# Nanobody edits against a MarR family transcriptional regulator

The binder covered a mostly helical surface of a MarR family transcriptional regulator, along with a neighbouring loop and a strand near the N-terminus. All structures and changes in binding described here were computed, and none was checked by experiment.

Target sequence: MKELKLKRVYLPAAATDGYRILVDRLWPRGLKKEEAAIDLWDKQLAPSTELRKWFAHVPDRFPEFARRYAAELRGNAALAGLAAELGRHEVVTLLFSARDEQHNNAVVLAQVLHDVLAK

Starting nanobody (VHH): EVQLVESGGGVVQPGGSLRLSCAASGFTISYNTMYWYRQAAGIERELIASIDTLGITDYVKSVKGRFTISRDNSENTMYLQMNSLRAEDTGLYYCATWALDPDEMEIPLHWGQGTLVTVSS

Here is the predicted structure of the unmutated complex.
Amino acid sequence: MKELKLKRVYLPAAATDGYRILVDRLWPRGLKKEEAAIDLWDKQLAPSTELRKWFAHVPDRFPEFARRYAAELRGNAALAGLAAELGRHEVVTLLFSARDEQHNNAVVLAQVLHDVLAK
Amino acid sequence: EVQLVESGGGVVQPGGSLRLSCAASGFTISYNTMYWYRQAAGIERELIASIDTLGITDYVKSVKGRFTISRDNSENTMYLQMNSLRAEDTGLYYCATWALDPDEMEIPLHWGQGTLVTVSS
């Protein structure tokens, strides 16, 4: 893997996105599966329902959300499997539905995946 | 913009100690895994230590027990305490992290400029 990108799932798919992975627990509202061009939907690694509801996309909570979500990820047996899948592709794009492009679950997941892949 | 600035390098005798600092700006170190790399002349950069968002540290065998990575979240700064220095520890030391570039929506690896450590007898 040479590039790991992030993109809102509602933006048009592009060939430069490479392998497209949706990382939300819930399917994006209003998006048809046949039009989404999603190669993998990995909801197993999405934040727990309790953490997602607590975070509620409040930016001031993002540092603590990031800490708690990273802890959930490191205890999740499926993390190694997703990291291996990333290694099969030159370009991977993690897709998310949140409007805040800087304070969301995909940002945290990407950082954790980089850490796993660096070791 | 993400910036990392290393400092604290210098010349020291074998068996001596140095403490390196990595001052971070443009992001909060508490939610990033932070890394120390080093580069000896003619060799590729090698990862030597990391500290994750939970504070869990990891070290390569050649430095384990001699080097301690830590961070001060209130100062947004990471440290590398290097004890029992050896000639083979000579090199340029870099801090690094994977951080979001919001203009490109990518998470590239960011490096500092490095700080030189020389262990000479």
């Amino acid at each position: 893997m040479k590039e790991l990108k992030l993109k809102r799932v509602y933006l048009p798919a592009a060939a430069t996105d490479g392998y497209r992975i949706l990382v939300d627990r819930l399917w994006p509202r209003g998006l048809k599966k046949e039009e989404a061009a999603i190669d993998l939907w990995d909801k197993q690694l999405a934040p727990s329902t309790e953490l997602r509801k607590w975070f509620a996309h409040v930016p001031d909570r993002f540092p603590e959300f990031a800490r708690r979500y990273a802890a959930e990820l490191r205890g999740n047996a499926a993390l190694a499997g997703l990291a291996a899948e990333l290694g099969r592709h030159e370009v991977v794009t993690l897709l998310f539905s949140a409007r805040d492009e800087q304070h969301n679950n995909a940002v945290v997941l990407a950082q954790v995946l980089h850490d796993v892949l660096a070791k | 913009e993400v910036q990392l600035v290393e400092s604290g390098g210098g010349v020291v005798q074998p068996g001596g100690s140095l403490r390196l600092s990595c001052a971070a700006s443009g992001f909060t170190i508490s939610y990033n895994t932070m890394y120390w790399y080093r580069q000896a002349a003619g060799i590729e950069r090698e990862l030597i230590a990391s500290i994750d968002t939970l504070g869990i540290t990891d070290y390569v065998k050649s430095v384990k027990g001699r080097f301690t990575i830590s961070r001060d979240n209130s100062e947004n700064t990471m440290y590398l305490q290097m004890n029992s220095l050896r000639a083979e520890d000579t090199g340029l030391y870099y801090c690094a992290t994977w951080a979001l570039d919001p203009d490109e929506m990518e998470i590239p690896l960011h490096w500092g400029q490095g700080t030189l450590v020389t262990v000479s007898s």

Residues were numbered sequentially along each chain, without an antibody numbering scheme. Each trial edited the best binder so far, called the template, and was compared with it.

Trial 1. With phenylalanine in place of Tyr31 (CDR1) and aspartate in place of Leu100 (CDR3), the binder was predicted to bind far worse. Tyr31 had rested against target Phe62, and Leu100 against target Gln102. The variant could not be placed reliably on the target. Losing the hydroxyl or putting a charge at a packing position could have been responsible, but the edits were not tested separately.

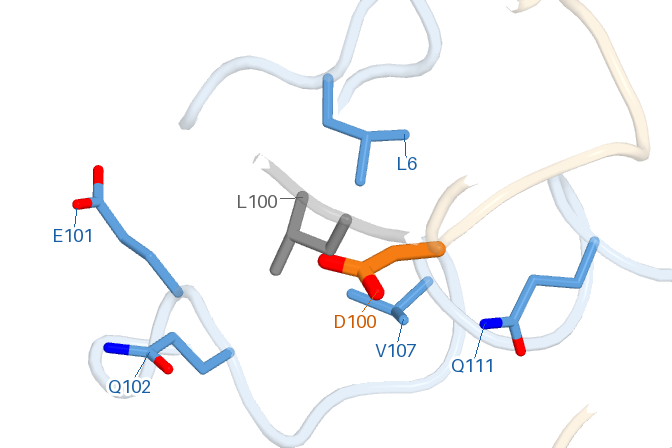
Aspartate in place of Leu100, overlaid on the template's pose near target Leu6, Glu101 and Gln102, with the old side chain gray, the new one orange and target residues blue. The close-ups each come from a single predicted structure, whose polar contacts are dashed; the description keeps to bonds found in a majority of the models.

Trial 2. The binder with valine in place of Pro102 (CDR3) underperformed the template in predicted binding. Both residues lay against target Gln102, so the contacts did not explain the loss. Proline's ring may have helped hold the loop in shape in this template.

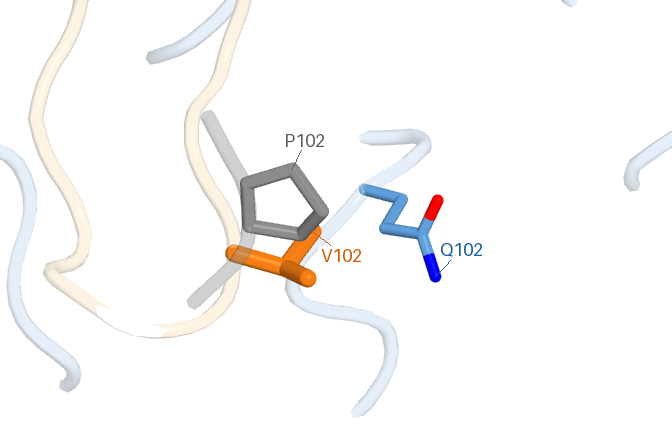
Valine in place of Pro102, beside target Gln102.

Trial 3. Following the introduction of lysine in place of Thr33 (CDR1), the binder was expected to bind far less tightly. Threonine had sat against target Asp115, and no dependable binding arrangement emerged with lysine. Although lysine can pair with aspartate, its long, charged side chain perhaps could not be accommodated here.

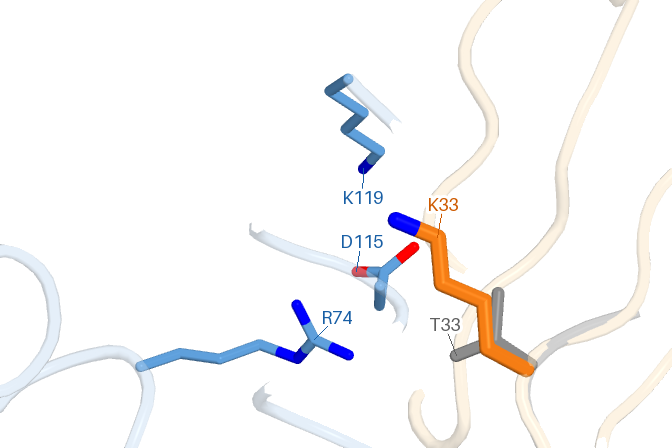
Lysine in place of Thr33, overlaid on the template's pose near target Arg74, Asp115 and Lys119.

Trial 4. For glutamine in place of Pro102, predicted binding deteriorated sharply. Proline had touched target Gln102, whereas the variant's position on the target was uncertain. A flexible, polar side chain seemed a poorer substitute for the compact ring than valine had been.

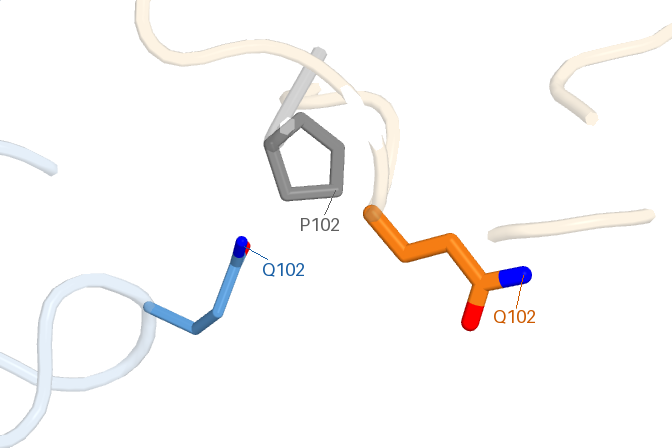
Glutamine in place of Pro102, beside target Gln102.

Trial 5. Isoleucine in place of Glu106 (CDR3) gave tighter modelled binding. Glutamate had held a negative charge close to target Glu3, while isoleucine leaned on target Lys5 in the same strand. The edit probably removed a repulsion and added nonpolar contact with the lysine's hydrocarbon stem. This variant became the template.

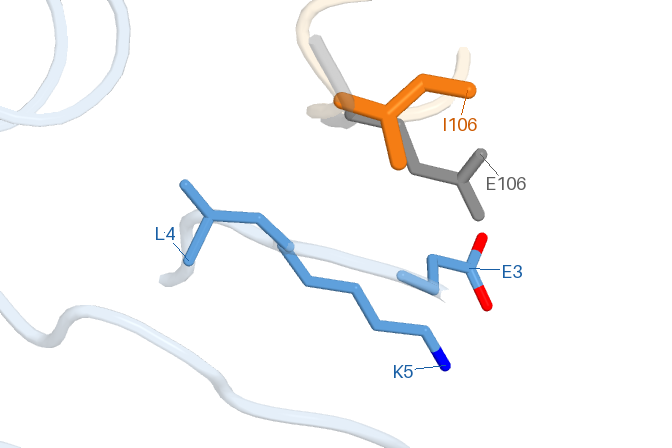
Isoleucine in place of Glu106, alongside target Glu3, Leu4 and Lys5.

Trial 6. With leucine in place of Trp98 and glycine in place of Pro102, both in CDR3, the binder was predicted to bind far worse. Trp98 had lain against target His114 and made a backbone hydrogen bond with target Gln111, while Pro102 had met target Gln102. The variant gave no convincing complex. Loss of the broad aromatic ring, a looser loop, or both might have caused this.

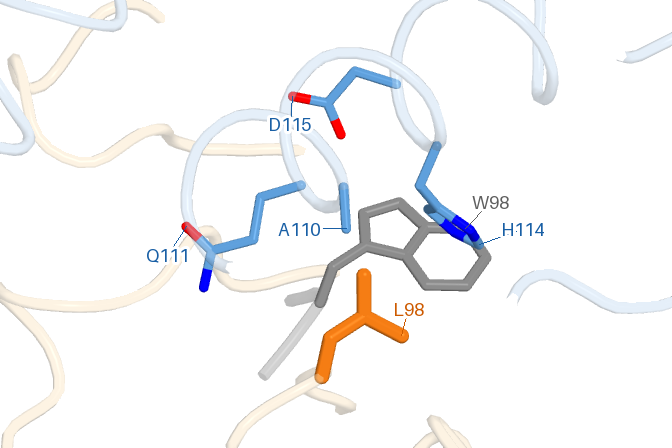
Leucine in place of Trp98, near target Gln111, His114 and Asp115.

Trial 7. The binder with valine in place of Ile107 (CDR3) roughly matched the template in computed binding. Isoleucine had nestled among target Leu6, Val107, Ala110, Gln111 and His114. Valine, one carbon smaller, lost touch with target Val107 and Gln111 but kept the others, including a backbone hydrogen bond to His114. Those contacts apparently sufficed. The template retained isoleucine.

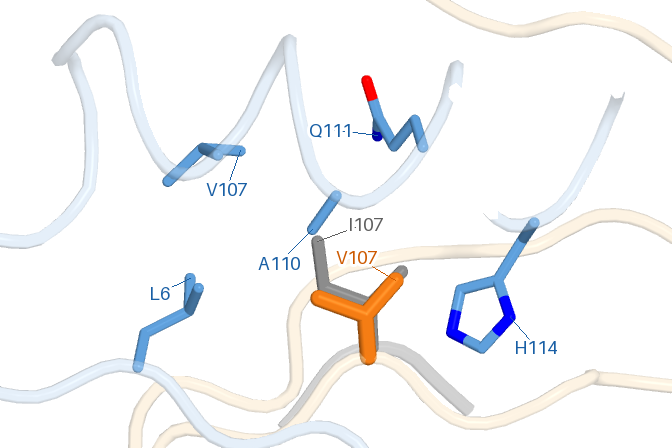
Valine in place of Ile107, among target Leu6, Val107, Ala110, Gln111 and His114.

Trial 8. For alanine in place of Thr33, predicted binding stayed about the same. Threonine had both touched and hydrogen-bonded to target Asp115, whereas alanine made no consistent contact. The hydrogen bond therefore seemed worth little, perhaps because it only replaced bonds to water. The edit was not kept.

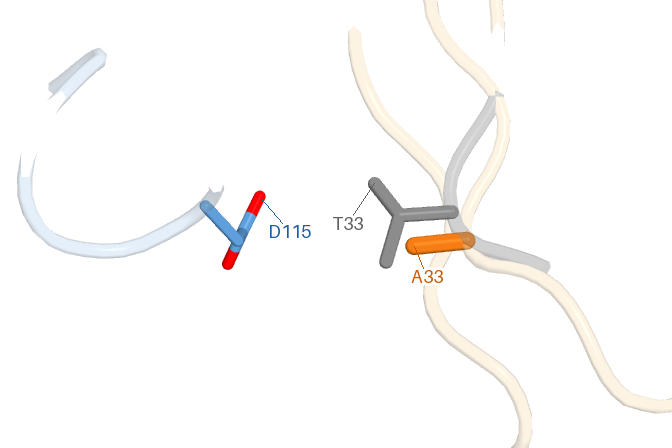
Alanine in place of Thr33, near target Asp115.

Trial 9. Arginine in place of Met105 (CDR3) gave looser modelled binding. Methionine had fitted against target Leu6, Phe96 and Glu101. Arginine preserved the main-chain hydrogen bond with target Leu6 and formed a salt bridge with Glu101, but lost the packing. The charge pair apparently did not repay the lost hydrophobic contact.

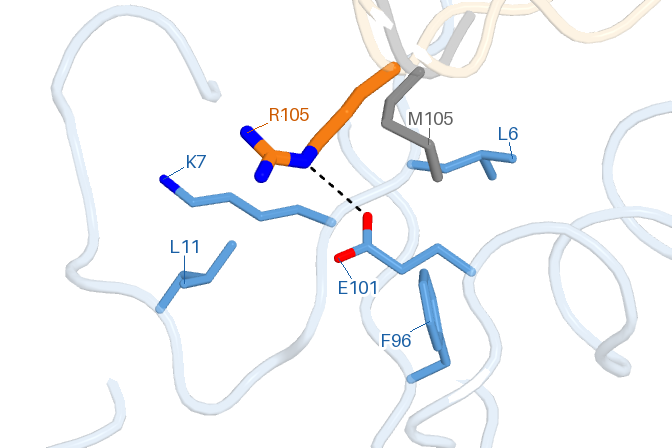
Arginine in place of Met105, near target Leu6, Phe96 and Glu101.

Trial 10. With histidine in place of Tyr35 (CDR1), the binder was predicted to bind about as well as before. Both side chains hydrogen-bonded to target Asp115, which suggested that either ring could supply a donor to the carboxylate. The template kept tyrosine.

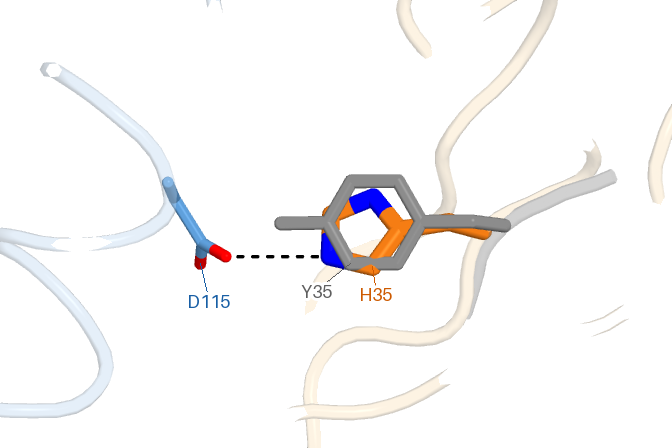
Histidine in place of Tyr35, beside target Asp115.

Trial 11. The binder with tyrosine in place of Ile107 fell far short of the template in predicted binding. Isoleucine had occupied the space between target Leu6 and the helix carrying Ala110 and His114. With tyrosine, no trustworthy placement was found. Since valine had been tolerated, the large ring was probably too bulky for this space.

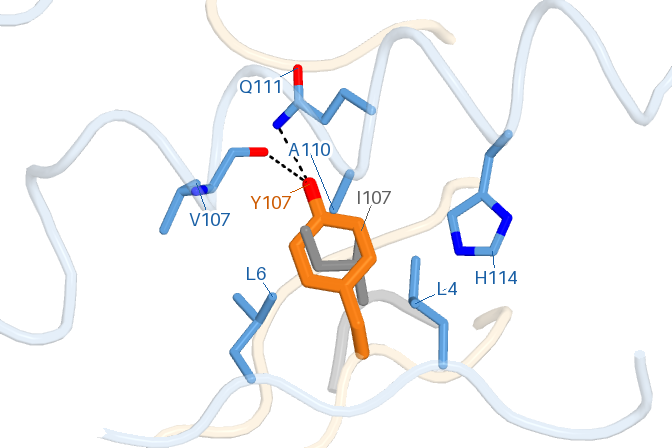
Tyrosine in place of Ile107, among target Leu4, Leu6, Ala110 and His114.

Trial 12. After asparagine was put in place of Trp98, the binder was expected to bind far less tightly. Tryptophan had covered target His114 and made a backbone hydrogen bond with target Gln111, while the variant's contacts could not be assigned with confidence. This single edit, consistent with trial 6, suggested that the site needed a large aromatic surface.

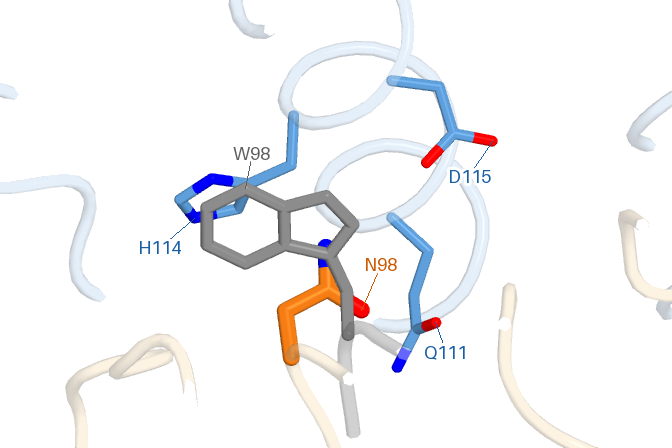
Asparagine in place of Trp98, near target Gln111, His114 and Asp115.

Trial 13. For isoleucine in place of Thr33, predicted binding improved greatly. Isoleucine gave up the hydrogen bond to target Asp115 but still pressed against that residue. Elsewhere, binder Tyr35 gained packing with target Asp115, binder Ser50 a hydrogen bond to target Lys119, and binder Ile56 contact with target Arg74. Taken with the alanine and lysine results, this suggested that added nonpolar bulk seated the binder better on the helices. This variant became the template.

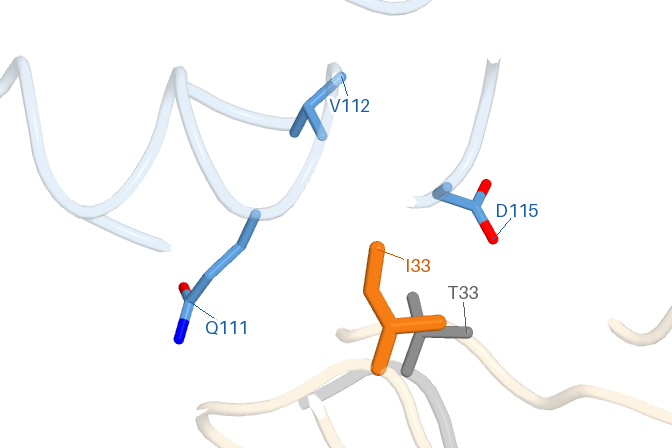
Isoleucine in place of Thr33, near target Gln111, Val112 and Asp115.

Trial 14. Isoleucine in place of Thr53 (CDR2), together with valine in place of Ile107, gave tighter modelled binding. Threonine had only grazed target Arg67 and Ala70, and isoleucine settled against both. Valine shed the same contacts as in trial 7 but added a main-chain hydrogen bond with target Leu4. Target Gln111 gained hydrogen bonds with binder Tyr31 and Asn32 and lost the one with Trp98. Valine alone had been neutral, which pointed toward Ile53, but the template had changed since then, so the credit remained uncertain. Both edits were carried forward.

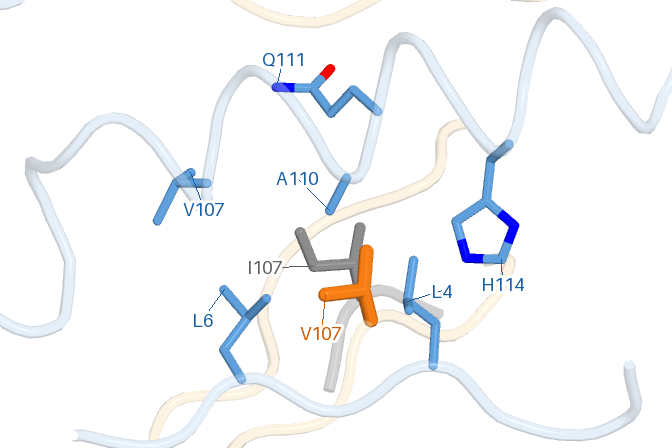
Valine in place of Ile107, among target Leu4, Leu6, Ala110 and His114.

Trial 15. With threonine in place of Ile33 and glutamine in place of Met105, the binder was predicted to bind far worse. Ile33 had packed against target Gln111, Val112 and Asp115, whereas threonine packed only against Asp115. Glutamine kept the main-chain bond with target Leu6 but lost methionine's packing with Leu6, Phe96 and Glu101. The hydrogen bonds from binder Tyr31 and Asn32 to target Gln111 also disappeared, while that from Trp98 returned. Both edits reduced nonpolar contact, and their shares of the loss could not be separated.

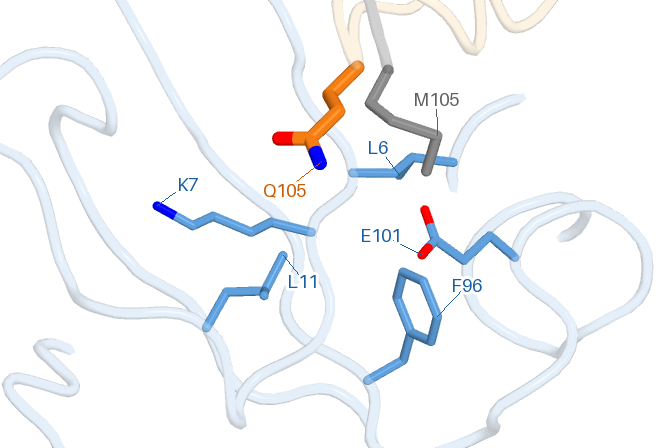
Glutamine in place of Met105, near target Leu6, Phe96 and Glu101.

Trial 16. The binder with valine in place of Pro102 roughly matched the template in predicted binding. Either residue rested on target Gln102. The same edit had been unfavorable in trial 2, and the local contacts did not explain the difference. The edits kept since then may have made loop rigidity less important. Proline was retained.

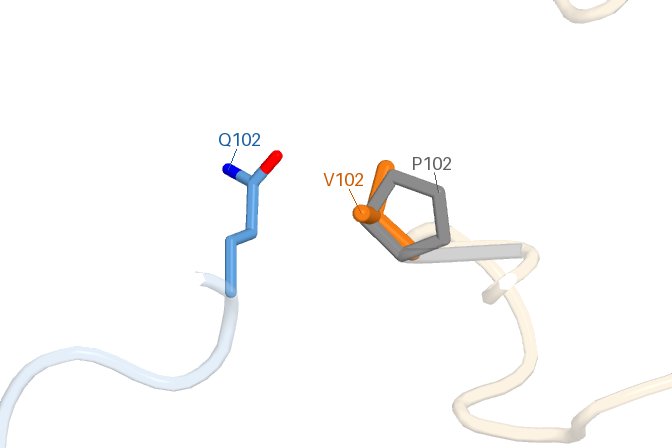
Valine in place of Pro102, next to target Gln102.

The best design overall came from trial 14 and was predicted to bind far better than the starting nanobody. It carried isoleucine in place of Thr33, Thr53 and Glu106, and valine in place of Ile107.

Final sequence: EVQLVESGGGVVQPGGSLRLSCAASGFTISYNIMYWYRQAAGIERELIASIDILGITDYVKSVKGRFTISRDNSENTMYLQMNSLRAEDTGLYYCATWALDPDEMIVPLHWGQGTLVTVSS

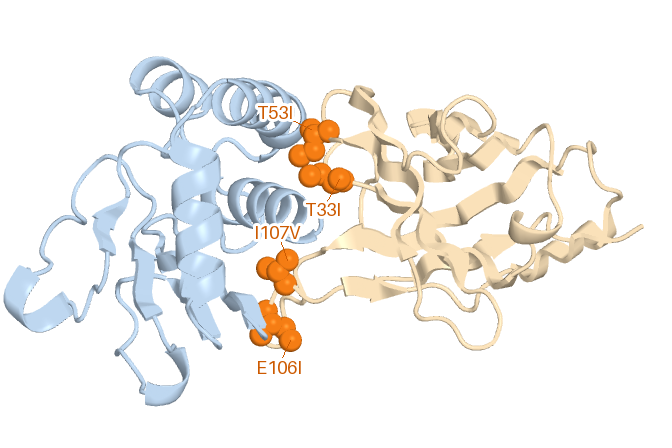
The final complex, with the target pale blue, the binder pale orange and the side chains that differed from the start as orange spheres.

The predictions favored well-fitted nonpolar side chains on both parts of this target surface. Against the helices, these were binder Ile33 on target Gln111, Val112 and Asp115, binder Trp98 on target His114, and probably binder Ile53 on target Arg67 and Ala70. Along the strand, they were binder Met105 on target Leu6 and Phe96, binder Ile106 beside target Glu3 and Lys5, and valine or isoleucine at binder position 107. Proline was the safest choice at binder position 102.

Polar contacts accompanied this packing in the model. CDR3 made main-chain bonds with target Leu4 and Leu6, tyrosine or histidine at binder position 35 bonded to target Asp115, and binder Asp52 and Asp58, neither of them edited, paired with target Arg74 and Lys119.

On the binder, the predictions disfavored lysine at 33, smaller nonaromatic residues at 98, glutamine at 102, a negative charge at 106 and a bulky ring at 107. They also went against trading methionine's packing at 105 for a salt bridge.